# Designing a minibinder for a bacterial DUF2513 protein

How does a helical binder grip a surface that mixes greasy side chains with exposed backbone? Nonpolar groups gain from burial, but a backbone group taken away from water needs a new hydrogen-bond partner. Our target, a bacterial DUF2513 domain-containing protein, poses both problems at one site.

Target sequence: MKRDMDLIRKILFKIEEEFPAGQLLLHCINIEGYDMETVADHCQLMYESGLINDYRPTRGGKGASVLFYSIGNLTNEGYDLLDKIREDTIWNNTKTTITEKGLPLVIDVIKDVSSTIISSMVEGVIKGVKP

Starting binder, 90 residues: NKYDKDEDFEEKLTKRVDKLVEAVANGDEGLSEAMGKLVQAMFKYRNHAKAIRKIIKKGMKKMAEVAGDKEEAEDVLDALEKALDEMENQ

Here is the predicted structure of the unmutated complex.
């Protein structure tokens, strides 16, 4: 499965927006431009990476296709990542850094790069000078 | 209109069920998408669980009649029953 950085971010937003109060699961989310199988595969990745607290697919025979799926809410790590990449400037710089430096497209790299960009911006604001 | 939501929801679900039946009958690549959109709507409108069950069961009967010989039909029927159970018990 080819990982899509923008889809990961869109899933984080969608969970924040749609997760029903008092419920344990959110069922099948629609994300414009992505088919359900691709979204489900990224939800599995995000669960394995600790960003959401559950992932429950229902598959057809031999597990060939996901017929529907349920996901848990954002974990603390999921909320932290979303907050780091919520602003388009930070997100675009994160993606550009990963691409230009040839870094692996994995969740931990997204976390580390976005945190570094934020730290640099904070340092620049504190010093009152940005080169 | 808020007061017309029940009418809009039943039509939307019926349309999505019909699309799912068609996808199974024709072996359409869009089966997973049709199923996902149906399940999403089921949970969105779950405060109408009895009406949703009636609509889905009617669609399941139609699927068994029209596409019961398709390999995917049994899996989709089982998944719909699971989704109904989850909608009613969550």
């Amino acid at each position: 499965m080819k990982r899509d950085m923008d889809l990961i971010r869109k899933i984080l937003f969608k969970i924040e927006e749609e997760f029903p109060a008092g419920q344990l699961l959110l069922h099948c989310i629609n994300i414009e431009g992505y088919d359900m199988e691709t979204v489900a595969d990224h939800c599995q990745l995000m669960y394995e990476s600790g960003l959401i607290n559950d992932y429950r697919p229902t598959r057809g025979g031999k597990g060939a296709s996901v017929l529907f799926y349920s996901i848990g809410n954002l974990t603390n790590e999921g909320y932290d990542l979303l907050d780091k990449i919520r602003e388009d400037t930070i997100w675009n710089n994160t993606k550009t850094t990963i691409t230009e430096k040839g870094l692996p497209l994995v969740i931990d790299v997204i976390k580390d790069v976005s945190s570094t960009i934020i730290s640099s911006m904070v340092e620049g604001v504190i010093k009152g000078v940005k080169p | 209109n808020k007061y017309d939501k029940d009418e809009d929801f039943e039509e939307k679900l019926t349309k999505r069920v019909d699309k799912l039946v068609e996808a199974v009958a024709n072996g359409d690549e869009g089966l997973s998408e049709a199923m996902g959109k149906l399940v999403q709507a089921m949970f969105k409108y779950r405060n109408h669980a009895k009406a949703i069950r009636k609509i889905i069961k009617k669609g399941m009967k139609k699927m068994a009649e029209v596409a019961g010989d398709k390999e995917e039909a049994e899996d989709v029927l089982d998944a719909l029953e699971k989704a109904l159970d989850e909608m009613e018990n969550q």

The binder meets the target mainly through its second and fourth helices, which cover the target's strand residues L67 and F68 and the loops nearby. All structures here are models, and every effect on binding is a prediction drawn from them rather than a measurement. Each mutant is built from and compared with the reference, the best design up to that point. Mutated positions always belong to the binder.

## 1. Position 79

We begin with A to Y at position 79, where the fourth helix sets a methyl group against the target's L67 and F68. The mutant ranks far lower and has no reliably modelled pose. Tyrosine probably needs more room than this spot offers.

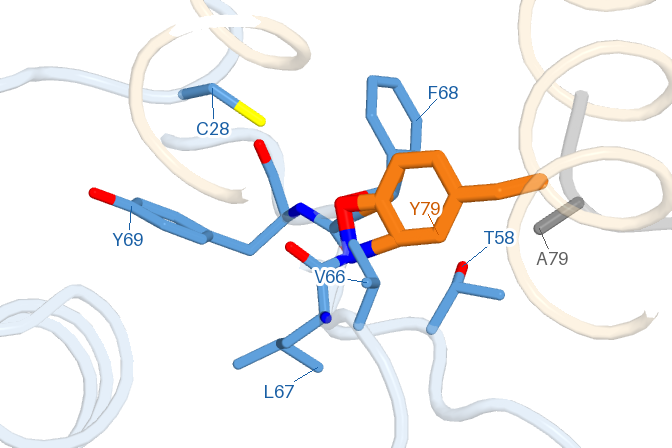
A to Y at position 79 near target L67 and F68, with the old side chain gray, the new one orange and target residues blue. In every panel, a dashed line is a polar contact in that particular model; only those that persist from model to model count as bonds in the text.

## 2. Positions 36 and 79

Next come G to V at position 36 and A to I at position 79. Binder G36 grazes the target's C28, M36 and L67, while A79 rests on L67 and F68. The calculation strongly disfavors the pair, and the binder's placement is uncertain. Both mutations put branched side chains close to the target, so either could cause crowding.

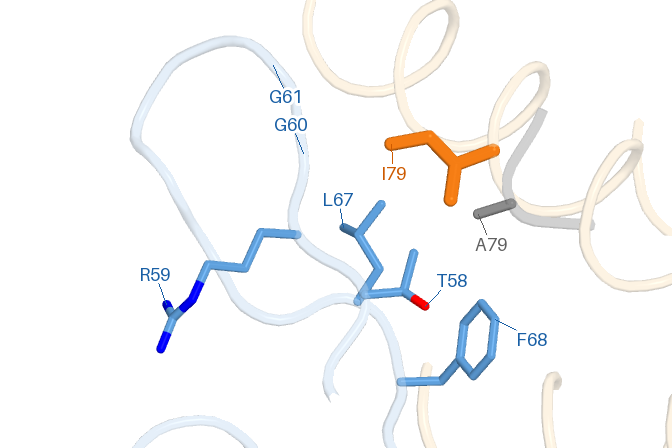
A to I at position 79, with target T58, G60, L67 and F68.

## 3. Positions 31 and 35

This mutant has L to Y at position 31 and M to R at position 35. Target L67 lies against M35 and only brushes L31. The modelled interaction gets weaker.

Y31 finds no lasting partner, and R35 merely skims target M36 and L67. The binder shifts, trading its backbone hydrogen bonds with target V66 and M36 for contacts with target N30, G33 and D35. A charged group likely covers leucine poorly, though the tyrosine may share the blame.

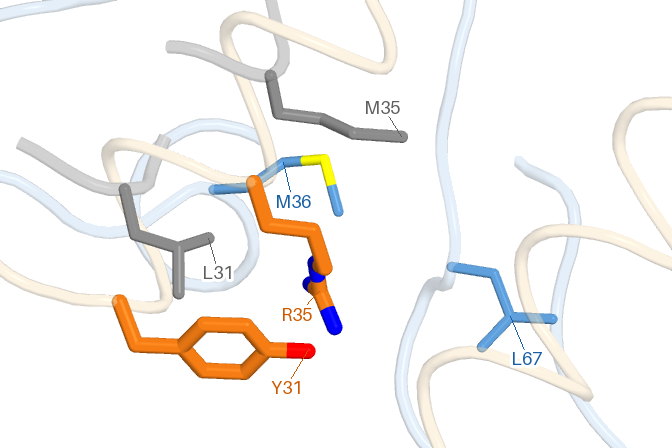
M to R at position 35 and L to Y at position 31 near target M36 and L67, with the old binder laid onto the new pose.

## 4. Positions 32, 36 and 86

Consider S to Y at position 32, G to A at position 36 and E to D at position 86. S32 hydrogen-bonds to the backbone of target V66, G36 makes glancing contacts, and E86 lies on target F68. Together the mutations are expected to hurt.

Y32 now packs on target S65 and L67, and A36 on target M36. However, the V66 bond is gone, the shorter D86 hardly reaches F68, and binder K82 loses its bond to target T58. The added packing apparently cannot cover these losses.

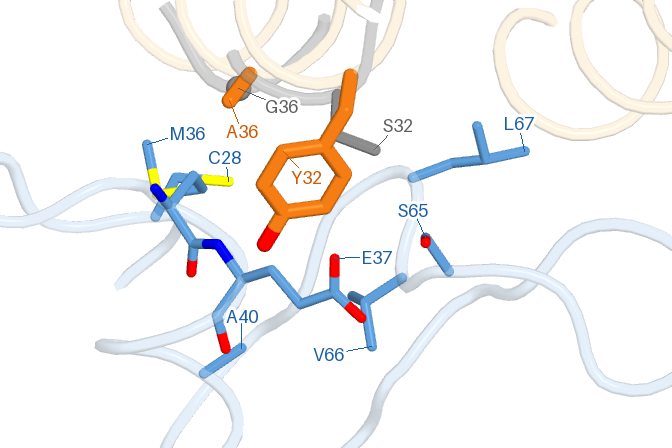
S to Y at position 32 and G to A at position 36, with target M36, S65, V66 and L67.

## 5. Position 40

Here we have Q to L at position 40. The glutamine both packs on target C28 and hydrogen-bonds to its backbone. This mutant is inferior by the score.

Leucine touches target C28, I29 and N30, and binder E86 gains a bond to target S70. But a hydrocarbon side chain cannot hydrogen-bond, and covering this loop without offering a polar partner is the likely cost.

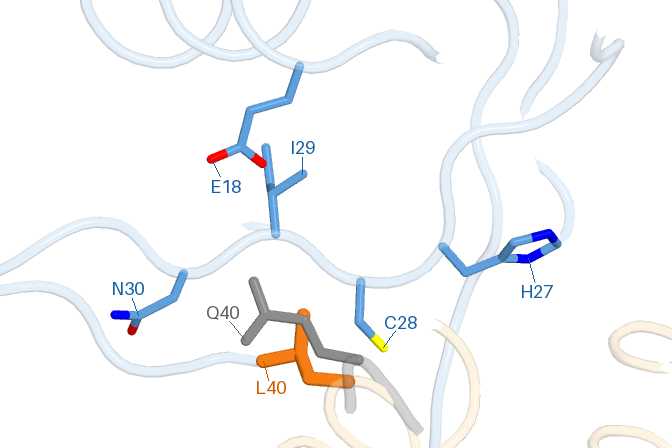
Q to L at position 40, with target C28, I29 and N30.

## 6. Positions 36 and 46

Now take G to A at position 36 with R to H at position 46. G36 sits just within reach of target C28, M36 and L67, and R46, in a binder loop, hydrogen-bonds to target Q23. The result ranks lower.

A36 packs on target M36, while binder E86 and Q90 pick up target S70 and Q23, respectively. H46 holds no steady contact. Its shorter reach may be responsible, or the new methyl at 36 may be unwelcome.

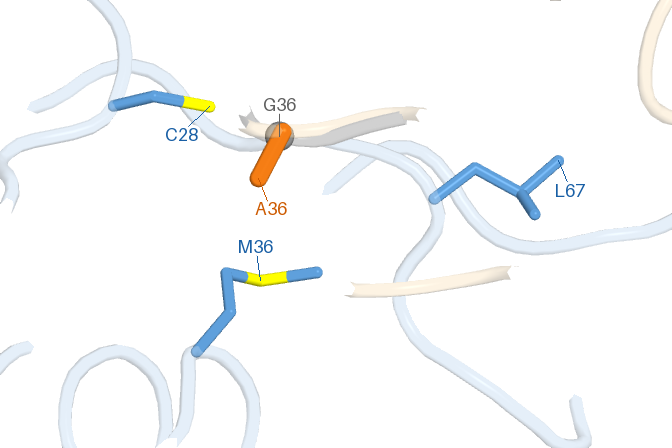
G to A at position 36, with target C28, M36 and L67.

## 7. Position 40

The mutation is Q to N at position 40, shortening the amide that packs on target C28 and bonds to its backbone. The modelled interaction gets stronger, and this mutant becomes the reference.

Asparagine keeps both contacts, so they alone do not explain the gain. With one fewer rotatable bond, it may give up less freedom on binding.

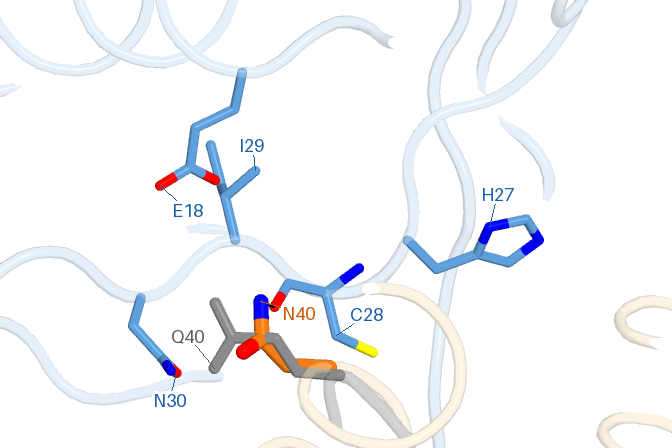
Q to N at position 40, with target H27, C28 and N30.

## 8. Positions 39, 79 and 83

Three mutations arrive together: V to I at position 39, A to V at position 79 and A to F at position 83. All three original residues touch target F68, with V39 also on C28 and A79 on L67. The combination is far inferior by the score, and no dependable pose emerges. Every side chain grows, which suggests that the space around F68 is overfilled, without showing which one is at fault.

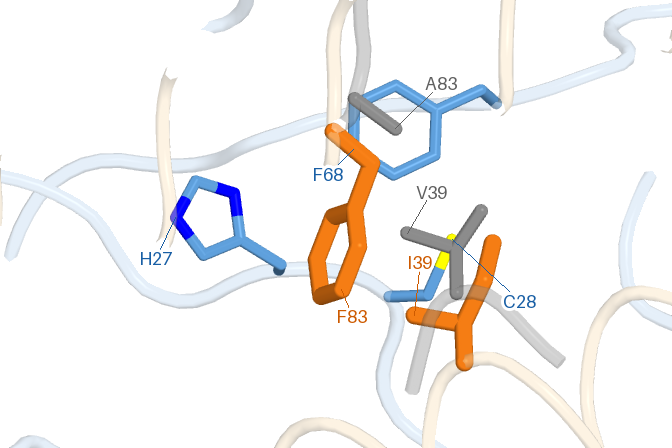
V to I at position 39 and A to F at position 83, with target H27, C28 and F68.

## 9. Positions 40, 46 and 63

This mutant carries N to S at position 40, R to A at position 46 and M to L at position 63. N40 engages target C28, R46 bonds to target Q23, and M63 lies outside the interface. The calculation disfavors the set.

Serine retains the backbone bond to C28 but not the packing, while A46 and L63 have no lasting target contact. Both the thinner contact with C28 and the missing Q23 bond could contribute.

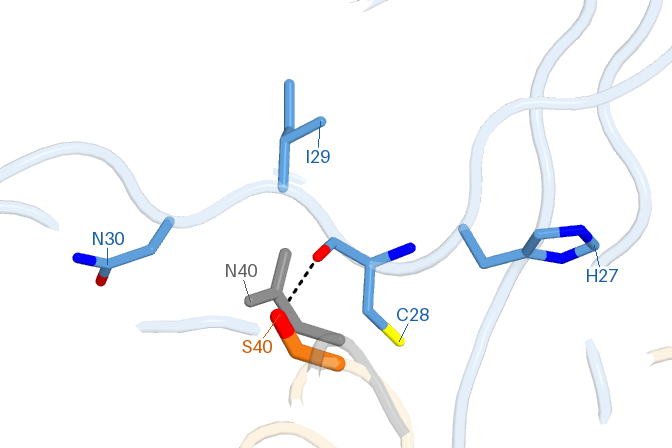
N to S at position 40, with target H27, C28 and N30.

## 10. Positions 32 and 71

We turn to S to N at position 32 and E to K at position 71. In the current reference, S32 bonds to target E37 and the V66 backbone, and E71 lightly touches target K62. The ranking is essentially unchanged, so the reference stays.

N32 bonds to E37 and S65 instead, and K71 has no steady partner, unsurprising for a lysine near another lysine. The effects may be small, or they may cancel.

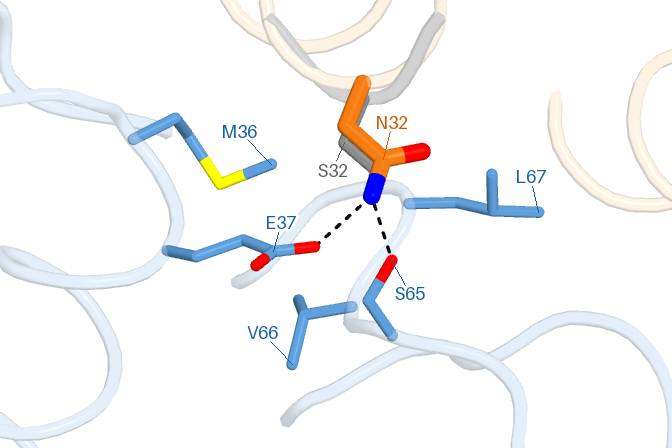
S to N at position 32, with target E37, S65 and V66.

## 11. Positions 35 and 86

The pair here is M to F at position 35 and E to W at position 86. In the reference, M35 packs on target L67 and F68, and E86 hydrogen-bonds to target H27. These mutations are expected to hurt badly, and the model cannot place the binder with confidence. Rigid rings may fail to fit where flexible chains can adapt, though neither is tested alone.

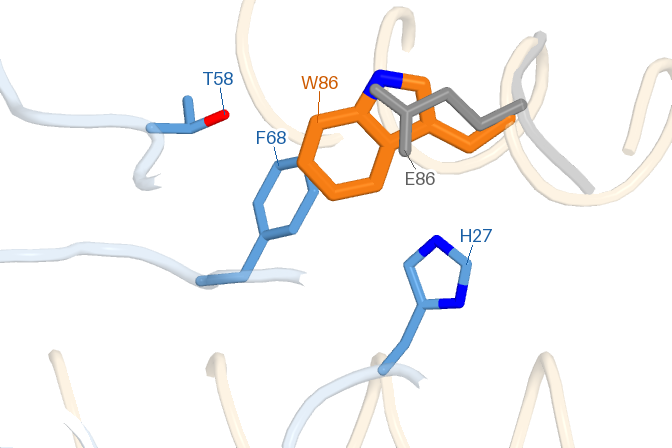
E to W at position 86 near target H27, T58 and F68, with the mutant laid onto the earlier design's pose.

## 12. Position 40

With N to Y at position 40, a phenol replaces the amide that lies on target C28 and bonds to its backbone. The calculation finds little to choose between them, and N40 is retained.

Tyrosine gives up the backbone bond but hydrogen-bonds to target E18 and packs on E18, C28 and I29. This position evidently has room, and the new polar partner, which leucine could not engage, may make up for the old one.

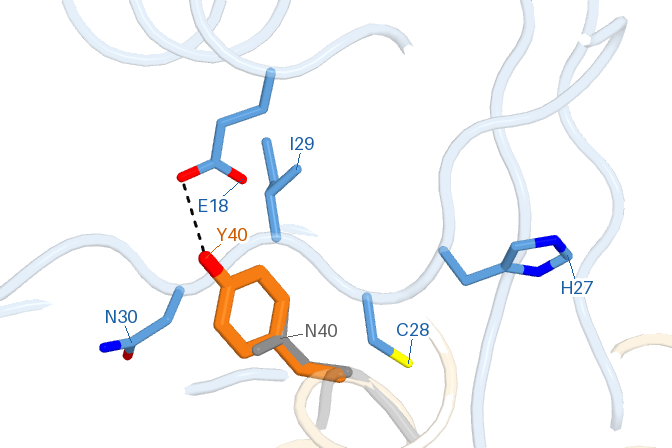
N to Y at position 40, with target E18, C28 and I29.

## 13. Positions 43, 46 and 71

Next are F to Y at position 43, R to K at position 46 and E to A at position 71. On the target, F43 packs against H27, R46 bonds to Q23 and E71 grazes K62. The modelled interaction weakens.

Y43 and K46 keep the same partners, and only the faint K62 contact disappears. The contacts offer no clear explanation.

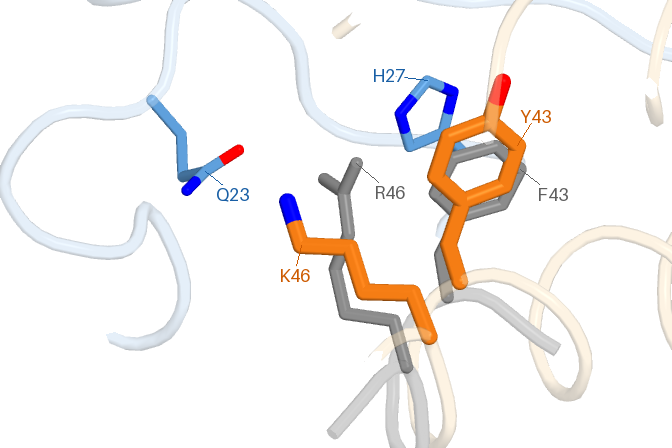
F to Y at position 43 and R to K at position 46, with target Q23 and H27.

## 14. Positions 32 and 33

This mutant combines S to N at position 32 with E to D at position 33. S32 bonds to target E37 and the V66 backbone, and E33 to the backbone of target M36. The pair is favored by the calculation, and both mutations enter the reference.

The two backbone bonds survive. N32 exchanges E37 for target S65, and D33 adds packing on target D35. The shorter acid may seat this helix better, but since N32 has a different companion in mutant 10, we cannot divide the credit.

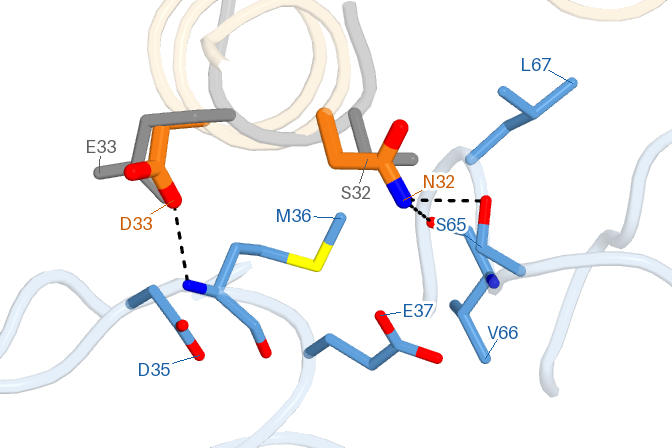
S to N at position 32 and E to D at position 33, with target D35, M36, S65 and V66.

## 15. Positions 40, 75 and 82

Consider N to S at position 40, D to H at position 75 and K to T at position 82. N40 now bonds to target N30 and the H27 and C28 backbone. D75 lies on target G60 and bonds to the G61 backbone, while K82 bonds to target T58 and packs on F68. The mutant ranks much lower.

S40 holds only C28, and H75 and T82 pack without hydrogen-bonding. Binder N32 also loses its V66 bond, although Q90 gains one to target H27. Losing polar anchors across the site is the probable cause.

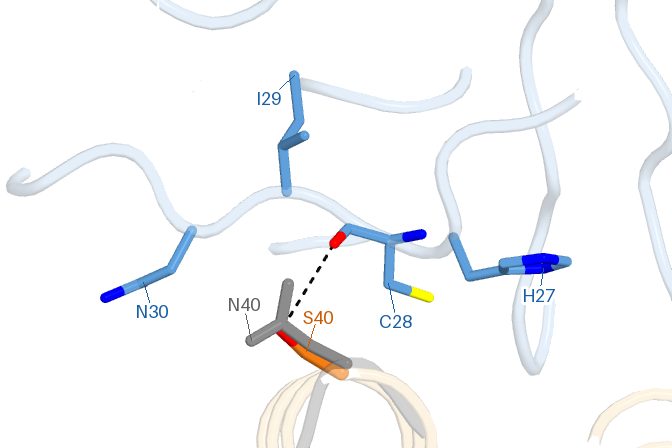
N to S at position 40, with target H27, C28 and N30.

## 16. Positions 34, 82 and 86

Here the mutations are A to H at position 34, K to I at position 82 and E to M at position 86. A34 has no steady target contact. K82 and E86 both lie on target F68, and K82 also bonds to T58. The mutant is superior by the score and takes over as the reference.

I82 and M86 both pack on F68, H34 stays clear of the target, and binder N32 gains contact with target M36. Nonpolar chains plausibly suit the ring better than charged ones, though no mutation is isolated. The T58 bond appears dispensable.

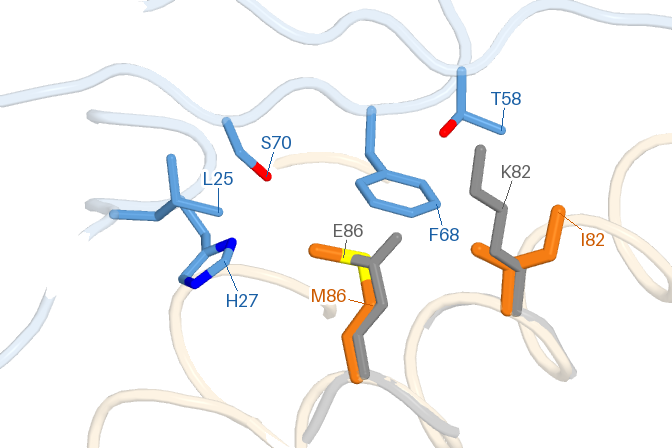
K to I at position 82 and E to M at position 86, with target T58 and F68.

## 17. Positions 35 and 39

This mutant has M to V at position 35 and V to Q at position 39. M35 covers target L67, and V39 packs against target C28 and F68. The modelled interaction gets far weaker.

V35 loses touch with the target. Q39 keeps C28 and bonds to the L67 backbone but leaves F68. Despite some new packing elsewhere, binder D33, N40 and R46 lose their bonds to target M36, H27 and Q23, respectively. Disturbing the nonpolar center seems to unsettle the polar rim too.

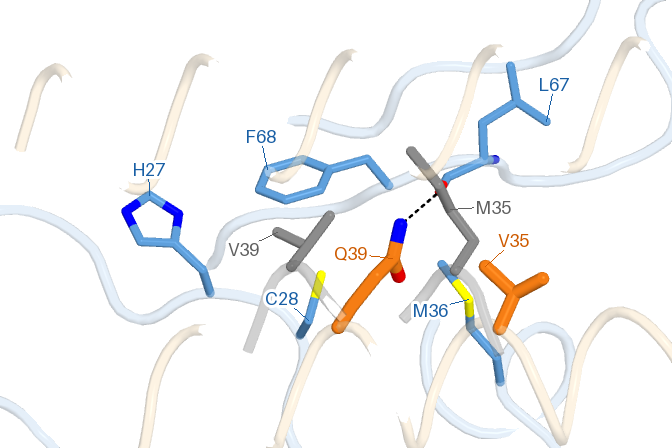
M to V at position 35 and V to Q at position 39, with target C28, L67 and F68.

## What this target wants from a binder

The best design overall is mutant 16, which carries N32, D33, H34, N40, I82 and M86. It ranks far higher than the start, with a confidently predicted interface.

Final sequence: NKYDKDEDFEEKLTKRVDKLVEAVANGDEGLNDHMGKLVNAMFKYRNHAKAIRKIIKKGMKKMAEVAGDKEEAEDVLDALEIALDMMENQ

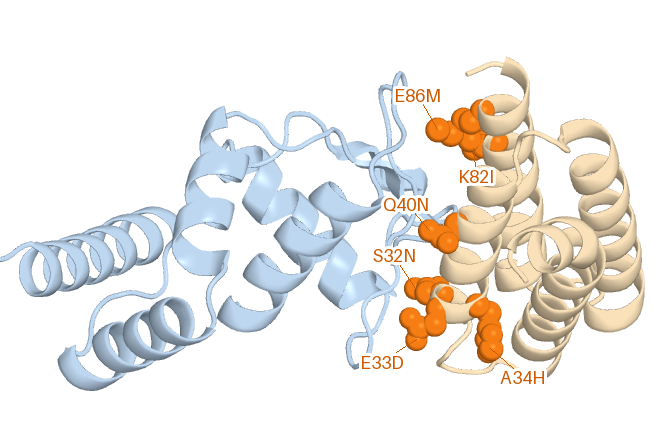
The final complex, with the target pale blue, the binder pale orange and side chains that differ from the start as orange spheres.

The predictions favor a close-fitting nonpolar cover for target L67 and F68: flexible M35, compact V39, small A79 and A83, and aliphatic I82 and M86. Binder G36 stays tiny, and F43 rests on target H27.

Around that center, they favor short polar side chains that meet the target's backbone: N32 to V66, D33 to M36, N40 to H27 and C28, and D75 to G61. Tyrosine is a comparable option at 40. At the edges, binder R46 and Q90 hydrogen-bond to target Q23 and H27, and E71 forms a salt bridge with target K62.

The calculations argue against tyrosine at 79 and against leucine, with no polar group, at 40. They also disfavor every mutant that enlarges G36 or A79, or replaces M35, V39 or R46, although most of that evidence comes from combined mutations.